The binder, a nanobody, covers a patch of helix, strand and loop on a DUF3887 domain-containing protein from Prevotellaceae. All structures and binding effects here are computed predictions, not experimental findings.

Target: MKKSIFLSSVFLSLLLISCGQKHDAEKLISNFLDNNLVDNDIREKTFSDIDSTFYINDSIVNAMRTNARTNRLVKKEAQYGTEKVSGKLLFMSVKYRKNDGTMQKFTFYMDPELEEIVAFKQDAI

Starting binder: QVQLQESGGGLVQAGGSLRLSCAASGSISENGIMTWYRQAPGKQREWVATMLSELSIYYASSVEGRFTLSRDNAKNTVYLQMNSLKPEDTAVYYCNLIQGRSRYWGQGTQVTVSS

Predicted complex (target, then binder):
Amino acid sequence: MKKSIFLSSVFLSLLLISCGQKHDAEKLISNFLDNNLVDNDIREKTFSDIDSTFYINDSIVNAMRTNARTNRLVKKEAQYGTEKVSGKLLFMSVKYRKNDGTMQKFTFYMDPELEEIVAFKQDAI
Amino acid sequence: QVQLQESGGGLVQAGGSLRLSCAASGSISENGIMTWYRQAPGKQREWVATMLSELSIYYASSVEGRFTLSRDNAKNTVYLQMNSLKPEDTAVYYCNLIQGRSRYWGQGTQVTVSS
């Protein structure tokens, strides 16, 4: 009886964590876009599901950060989390329309606790 | 399961050019990350260039201005154009794809630049 109640509570908690995780990731990405993108007049964002990877290393993170700065996607003072990748990253794509009607797509990489944006990259539509 | 195959390596004199190909057996997604690495005998593997997406390409400082990445979507192939080759560019060149939750490596192609 107590074991059954515990298992039901664990399953419910996992479902709530999953829903909250996607929502937290969307909020983290939206705040980053608002604060750090050069062209941040953004309308009607559409987010992918959240996923994870173990294969994004420090060199790839540095490449993404350098590319975003070199291509003037982000402000000079843009703030990222740590460059040091401890293995797992979470990722989610966002697609949105700018006021001029053009579409943008980015994939964002975040720490597993969804505290910081680690890096992002521009993708083709 | 994607398989990667490098080709286009060979022997060339210093100052010459080569074009390497990395052909994927399946589709490369729009958020796939394609990277070239190289490894000279007795040295650690060195990052050369990354195509973060079709729109975002980044090079190691040692090759910037001499090497160019490009992509042919119809053929699921990424190219590394190598110009102004130096003896220091001699290595086995490997392509790597990170796509979704997965990572794939090619078997490598030898590039030898004689002085």

Numbering is sequential along each chain, not an antibody scheme. Initially, the binder's CDR1 loop meets target Lys105 and Lys121, CDR2 covers the helix around Ala63 and the strand at Gln122, and CDR3 reaches Asp51, Tyr55 and Ile56. Each mutant alters the parent, the best binder so far.

## Mutant 1

Problem: Would p.Glu54Asp + p.Tyr58Arg be expected to raise or lower binding?

Solution: Lower it sharply, most likely. No reliable complex emerges. Binder Glu54 only grazed the target, but Tyr58 rested on target Ala63 and Thr66, an uncharged surface that may suit arginine poorly.

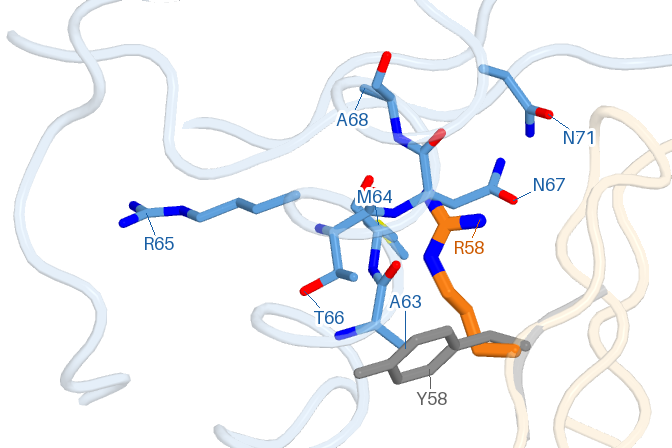
p.Tyr58Arg overlaid on the parent's pose near target Ala63 and Thr66, with the old side chain gray, the new orange and target residues blue. Here and below, any dashes link polar atoms that lie close in one sampled model; the text follows the consensus of the predictions, so the two can differ.

## Mutant 2

Problem: What is the expected outcome of p.Leu52Glu + p.Ser53Tyr?

Solution: Binding is likely much impaired, and the pose is uncertain. Binder Leu52 lay against target Ala63, Met64, Asn67 and Lys121, while Ser53 hydrogen-bonded to the backbone of target Gln122. Burying a charge or crowding that bond could be responsible.

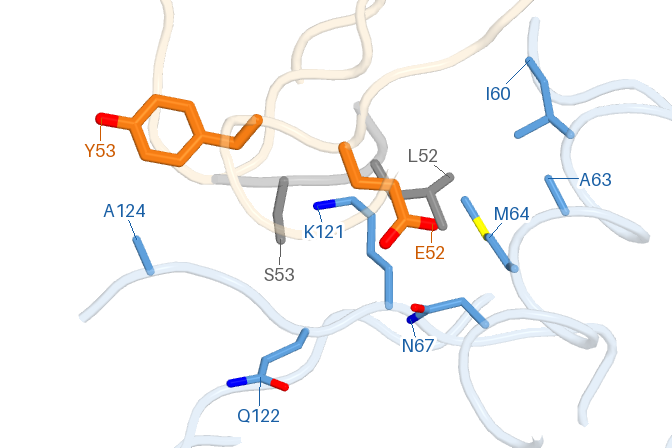
p.Leu52Glu + p.Ser53Tyr near target Met64, Lys121 and Gln122.

## Mutant 3

Problem: Would dropping p.Gly100Arg + p.Arg101Gly mean missing a better binder?

Solution: No; predicted binding falls steeply. Binder Gly101 makes a backbone hydrogen bond to target Tyr55, but the salt bridge to target Asp51 disappears. Arg100 finds no stable partner, so an arginine one position earlier seems no substitute.

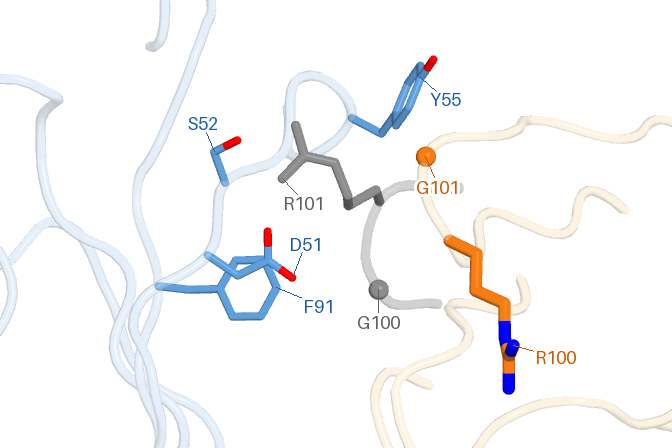
p.Gly100Arg + p.Arg101Gly near target Asp51 and Tyr55.

## Mutant 4

Problem: Which is predicted to bind more tightly, p.Ile98Thr + p.Arg101Leu or the parent?

Solution: The parent. The smaller, more polar binder Thr98 keeps target Tyr55 but loses Ile56. Binder Leu101 gives up the salt bridge and merely brushes Tyr55. Either loss could matter.

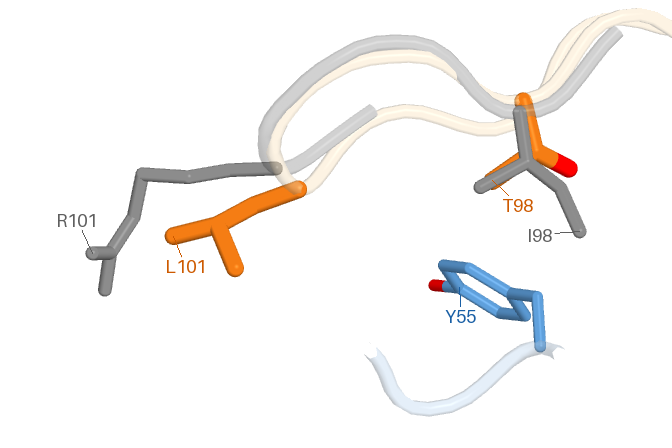
p.Ile98Thr + p.Arg101Leu near target Tyr55, with the parent overlaid on the new pose.

## Mutant 5

Problem: What happens to binding with p.Glu30Asp + p.Ile98Phe?

Solution: It probably deteriorates greatly, with no dependable pose. Aspartate may be too short for binder Glu30's salt bridge to target Lys105, and phenylalanine too bulky for Ile98's place against target Tyr55 and Ile56.

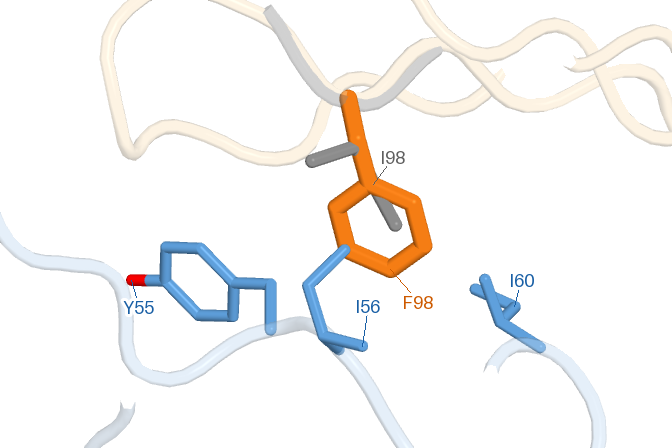
p.Ile98Phe overlaid on the parent's pose near target Tyr55 and Ile56.

## Mutant 6

Problem: Should p.Ile98Pro + p.Arg103Phe raise or lower binding?

Solution: Lower it, most likely. Both new residues touch target Tyr55, but binder Pro98 misses target Ile56. The pose shifts, gaining contacts with target Asn57, Ser59 and Ile60 while CDR1 leaves Lys121. Proline may distort the loop.

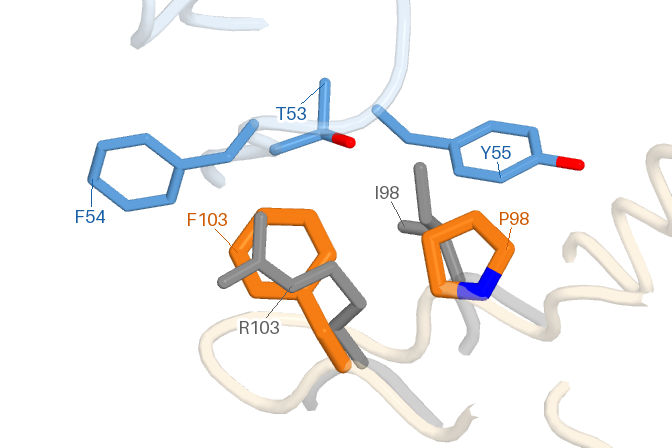
p.Ile98Pro + p.Arg103Phe near target Tyr55, with the parent overlaid on the new pose.

## Mutant 7

Problem: What outcome is expected for p.Gly100Arg + p.Ser102Thr?

Solution: Binding is likely far weaker. Binder Arg100 again lacks a lasting contact, and Thr102, like serine, only skims target Tyr55. As in mutant 3, CDR1 loses target Lys121, suggesting that replacing the flexible glycine disturbs the wider fit.

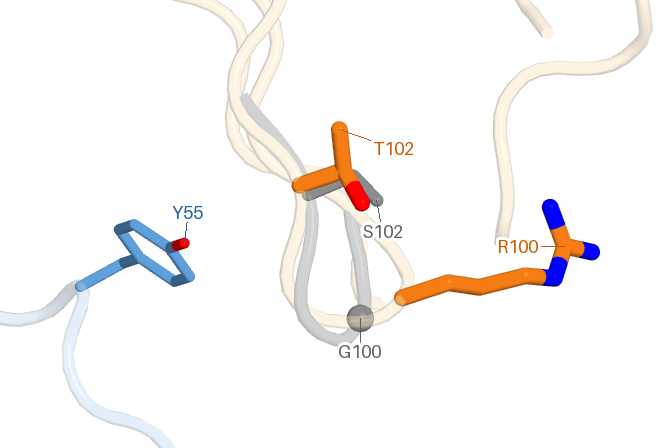
p.Gly100Arg + p.Ser102Thr near target Tyr55, with the parent overlaid on the new pose.

## Mutant 8

Problem: Would discarding p.Asn31Asp + p.Arg103Tyr forfeit a better binder?

Solution: No; it is predicted to bind about equally, so the parent stays. Binder Asp31 preserves the backbone hydrogen bond to target Lys121, which needs no particular side chain. Binder Tyr103 lies against target Tyr55 as arginine did.

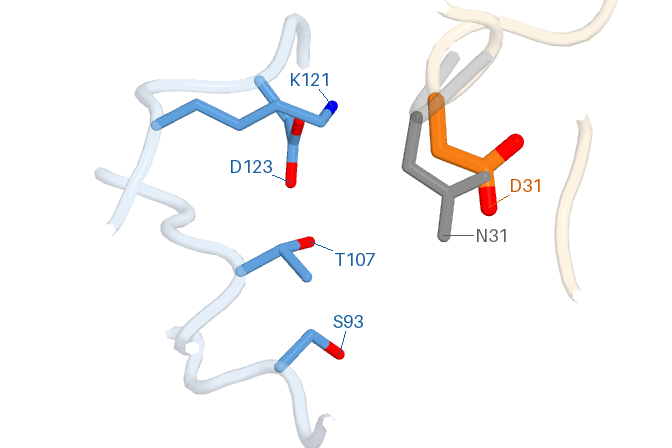
p.Asn31Asp near target Lys121 and Asp123.

## Mutant 9

Problem: Does p.Leu55Arg + p.Gly100Ala or the parent have the higher predicted affinity?

Solution: The parent does. Binder Arg55 largely abandons leucine's packing on target Gln122, while Ala100, like glycine, hardly reaches the target. Binder Leu52 also loses its bond to target Lys121, and Ile98 its contact with Ile56, suggesting a looser fit.

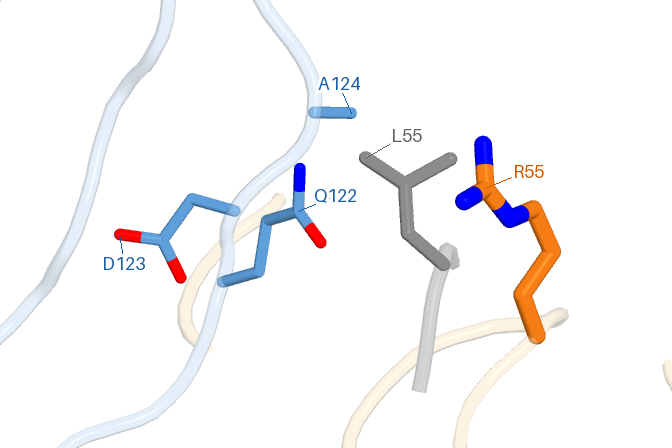
p.Leu55Arg near target Gln122, Asp123 and Ala124.

## Mutant 10

Problem: How does binding respond to p.Tyr58Val + p.Arg101Leu?

Solution: It probably improves greatly, making this the new parent. Binder Val58 sits on target Ala63 and Asn67, where tyrosine covered Ala63 and Thr66. Binder Leu101 trades the salt bridge for packing on target Ser52, Thr53 and Phe54. Leu101 also appeared in the unsuccessful mutant 4, so compact valine fitting the helix is a plausible but unproven explanation.

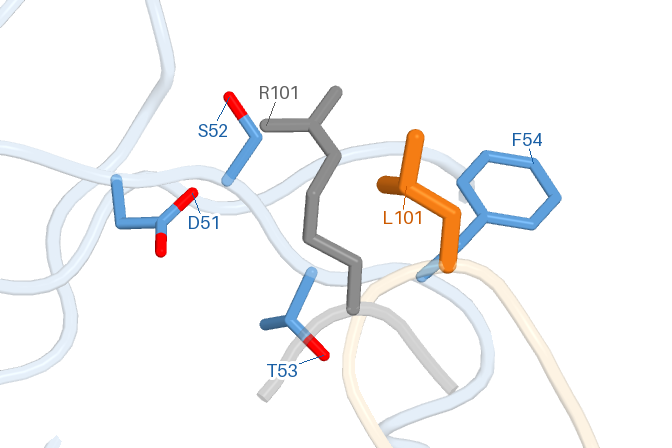
p.Arg101Leu near target Asp51, Ser52, Thr53 and Phe54.

## Mutant 11

Problem: Would p.Leu101Arg + p.Arg103Glu be expected to strengthen or weaken binding?

Solution: Strengthen it, most likely, and both mutations carry forward. Binder Arg101 restores the salt bridge to target Asp51, while Glu103 keeps the contact with target Tyr55. The binder's framework Tyr37 and Trp47 engage target Asn57 and Ser59. The charge pair may help, though neither mutation is tested alone.

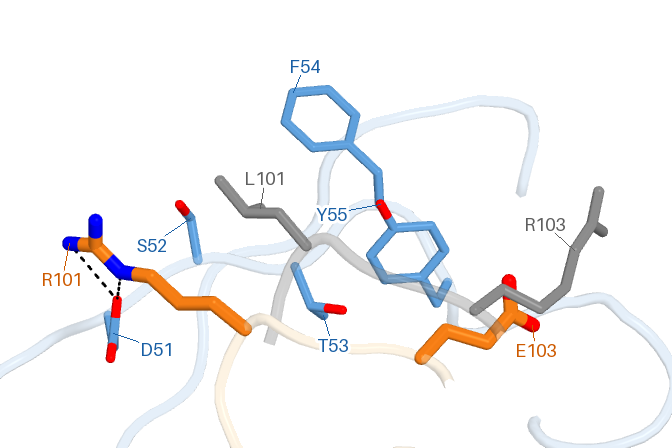
p.Leu101Arg + p.Arg103Glu near target Asp51 and Tyr55.

## Mutant 12

Problem: What is the forecast for p.Ser53Asn + p.Ile57Thr?

Solution: Binding is likely comparable, and the parent remains. Binder Asn53, also small and polar, retains the hydrogen bond to target Gln122's backbone. Binder Thr57 loses only a marginal contact with target Asn67. Binder Leu55 loses packing, at little apparent cost.

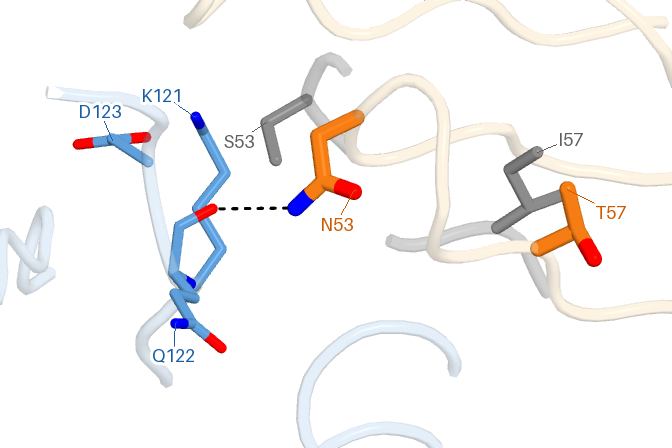
p.Ser53Asn + p.Ile57Thr near target Lys121, Gln122 and Asp123.

## Mutant 13

Problem: Would skipping p.Leu52Asn + p.Ile98Val mean overlooking a better binder?

Solution: No; predicted binding declines. Binder Asn52 holds target Met64 and Lys121 but loses Asn67, and the shorter Val98 loses target Ile56. Both mutations remove hydrophobic surface, which may explain the drop.

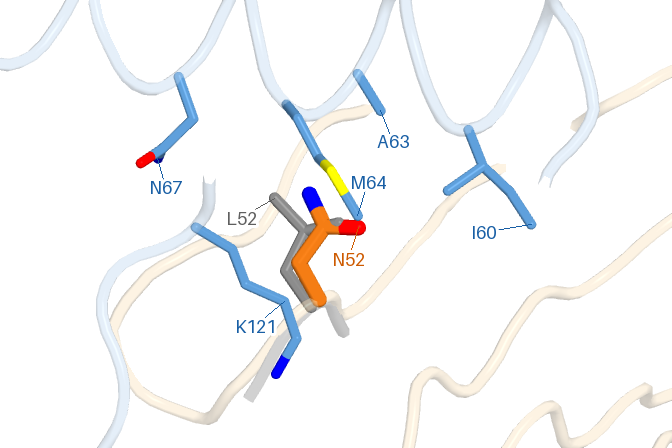
p.Leu52Asn near target Met64, Asn67 and Lys121.

## Mutant 14

Problem: Which should bind more tightly, p.Glu30Pro + p.Met34Val or the parent?

Solution: The mutant, by prediction, and it becomes the parent. Binder Glu30 no longer pairs with target Lys105 in the outgoing parent, and proline likewise just grazes target Ala124. Neither residue at binder position 34 holds the target. Binder Glu54 gains packing on Ala124, but contacts explain little here; CDR1 may be stiffer.

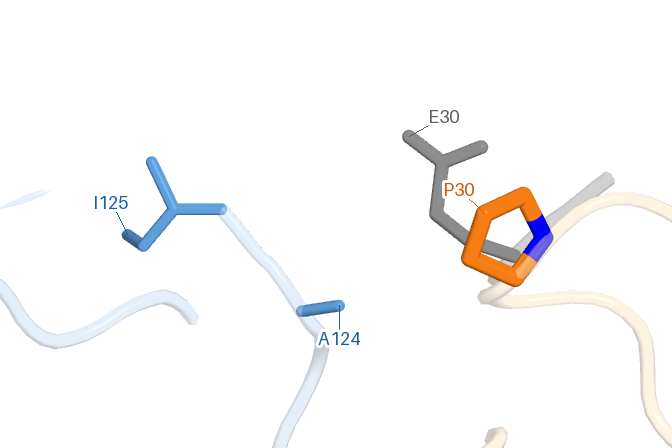
p.Glu30Pro near target Ala124 and Ile125.

## Mutant 15

Problem: What does p.Leu52Tyr + p.Arg101Tyr do to binding?

Solution: It probably weakens it severely, leaving no trustworthy pose. Tyrosine may overfill binder Leu52's site between the target's helix and Lys121, and it cannot reproduce Arg101's salt bridge to target Asp51.

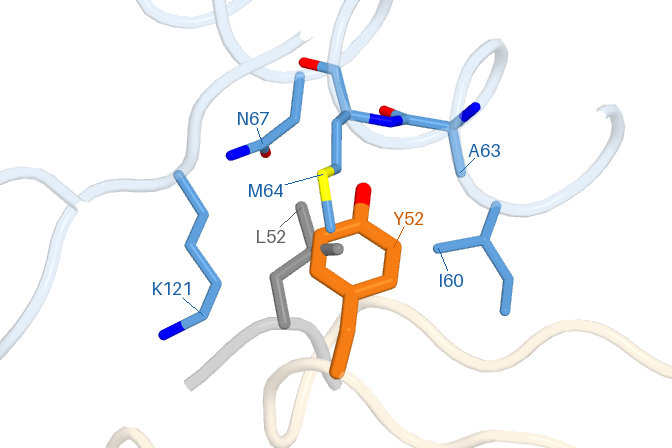
p.Leu52Tyr near target Ala63, Met64, Asn67 and Lys121.

## Mutant 16

Problem: Should p.Asn31Lys + p.Val58Pro increase or decrease binding?

Solution: Decrease it greatly, most likely. Binder Asn31 hydrogen-bonded to target Lys121 and Ala124 and touched Asp123. Lysine loses these contacts and approaches target Lys105, which probably repels it. Binder Pro58 keeps target Ala63 and Asn67 but loses Thr66.

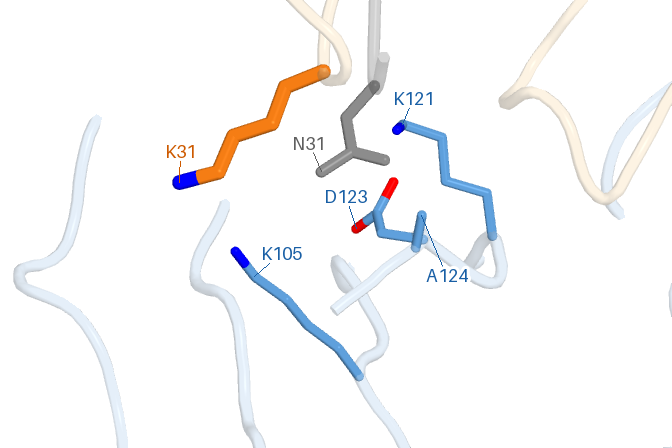
p.Asn31Lys near target Lys105, Lys121, Asp123 and Ala124.

## What the target favors

The best design is mutant 14, carrying p.Glu30Pro + p.Met34Val + p.Tyr58Val + p.Arg103Glu relative to the start. Its interface is confidently modelled, and it is predicted to bind far better than the starting binder.

Final binder: QVQLQESGGGLVQAGGSLRLSCAASGSISPNGIVTWYRQAPGKQREWVATMLSELSIVYASSVEGRFTLSRDNAKNTVYLQMNSLKPEDTAVYYCNLIQGRSEYWGQGTQVTVSS

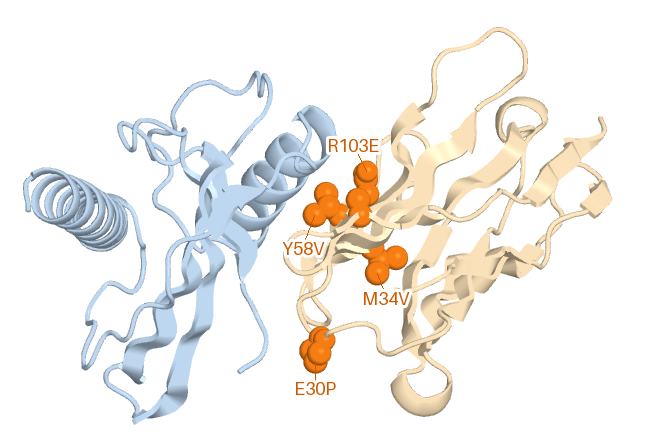
The final complex, with the target pale blue, the binder pale orange and side chains that differ from the start as orange spheres.

Because mutations came in pairs, individual preferences are inferences. The predictions favor medium or small aliphatic binder residues at the core: Leu52 between target Met64 and Lys121, Val58 on the helix at Ala63, and Ile98 across Tyr55 and Ile56. Binder Ile33 and Leu55 add packing on target Ile60 and Gln122 respectively, and framework Tyr37 and Trp47 extend the interface.

Around this core, they favor asparagine or aspartate at binder position 31 beside target Lys121, a small polar residue at 53 for target Gln122's backbone, and Arg101 opposite target Asp51, although leucine can serve there. Binder position 103 accepts varied side chains against target Tyr55. The predictions discourage lysine at binder position 31, arginine at 55, 58 or 100, proline at 58, and charged, polar, bulkier or shorter replacements for Leu52 and Ile98.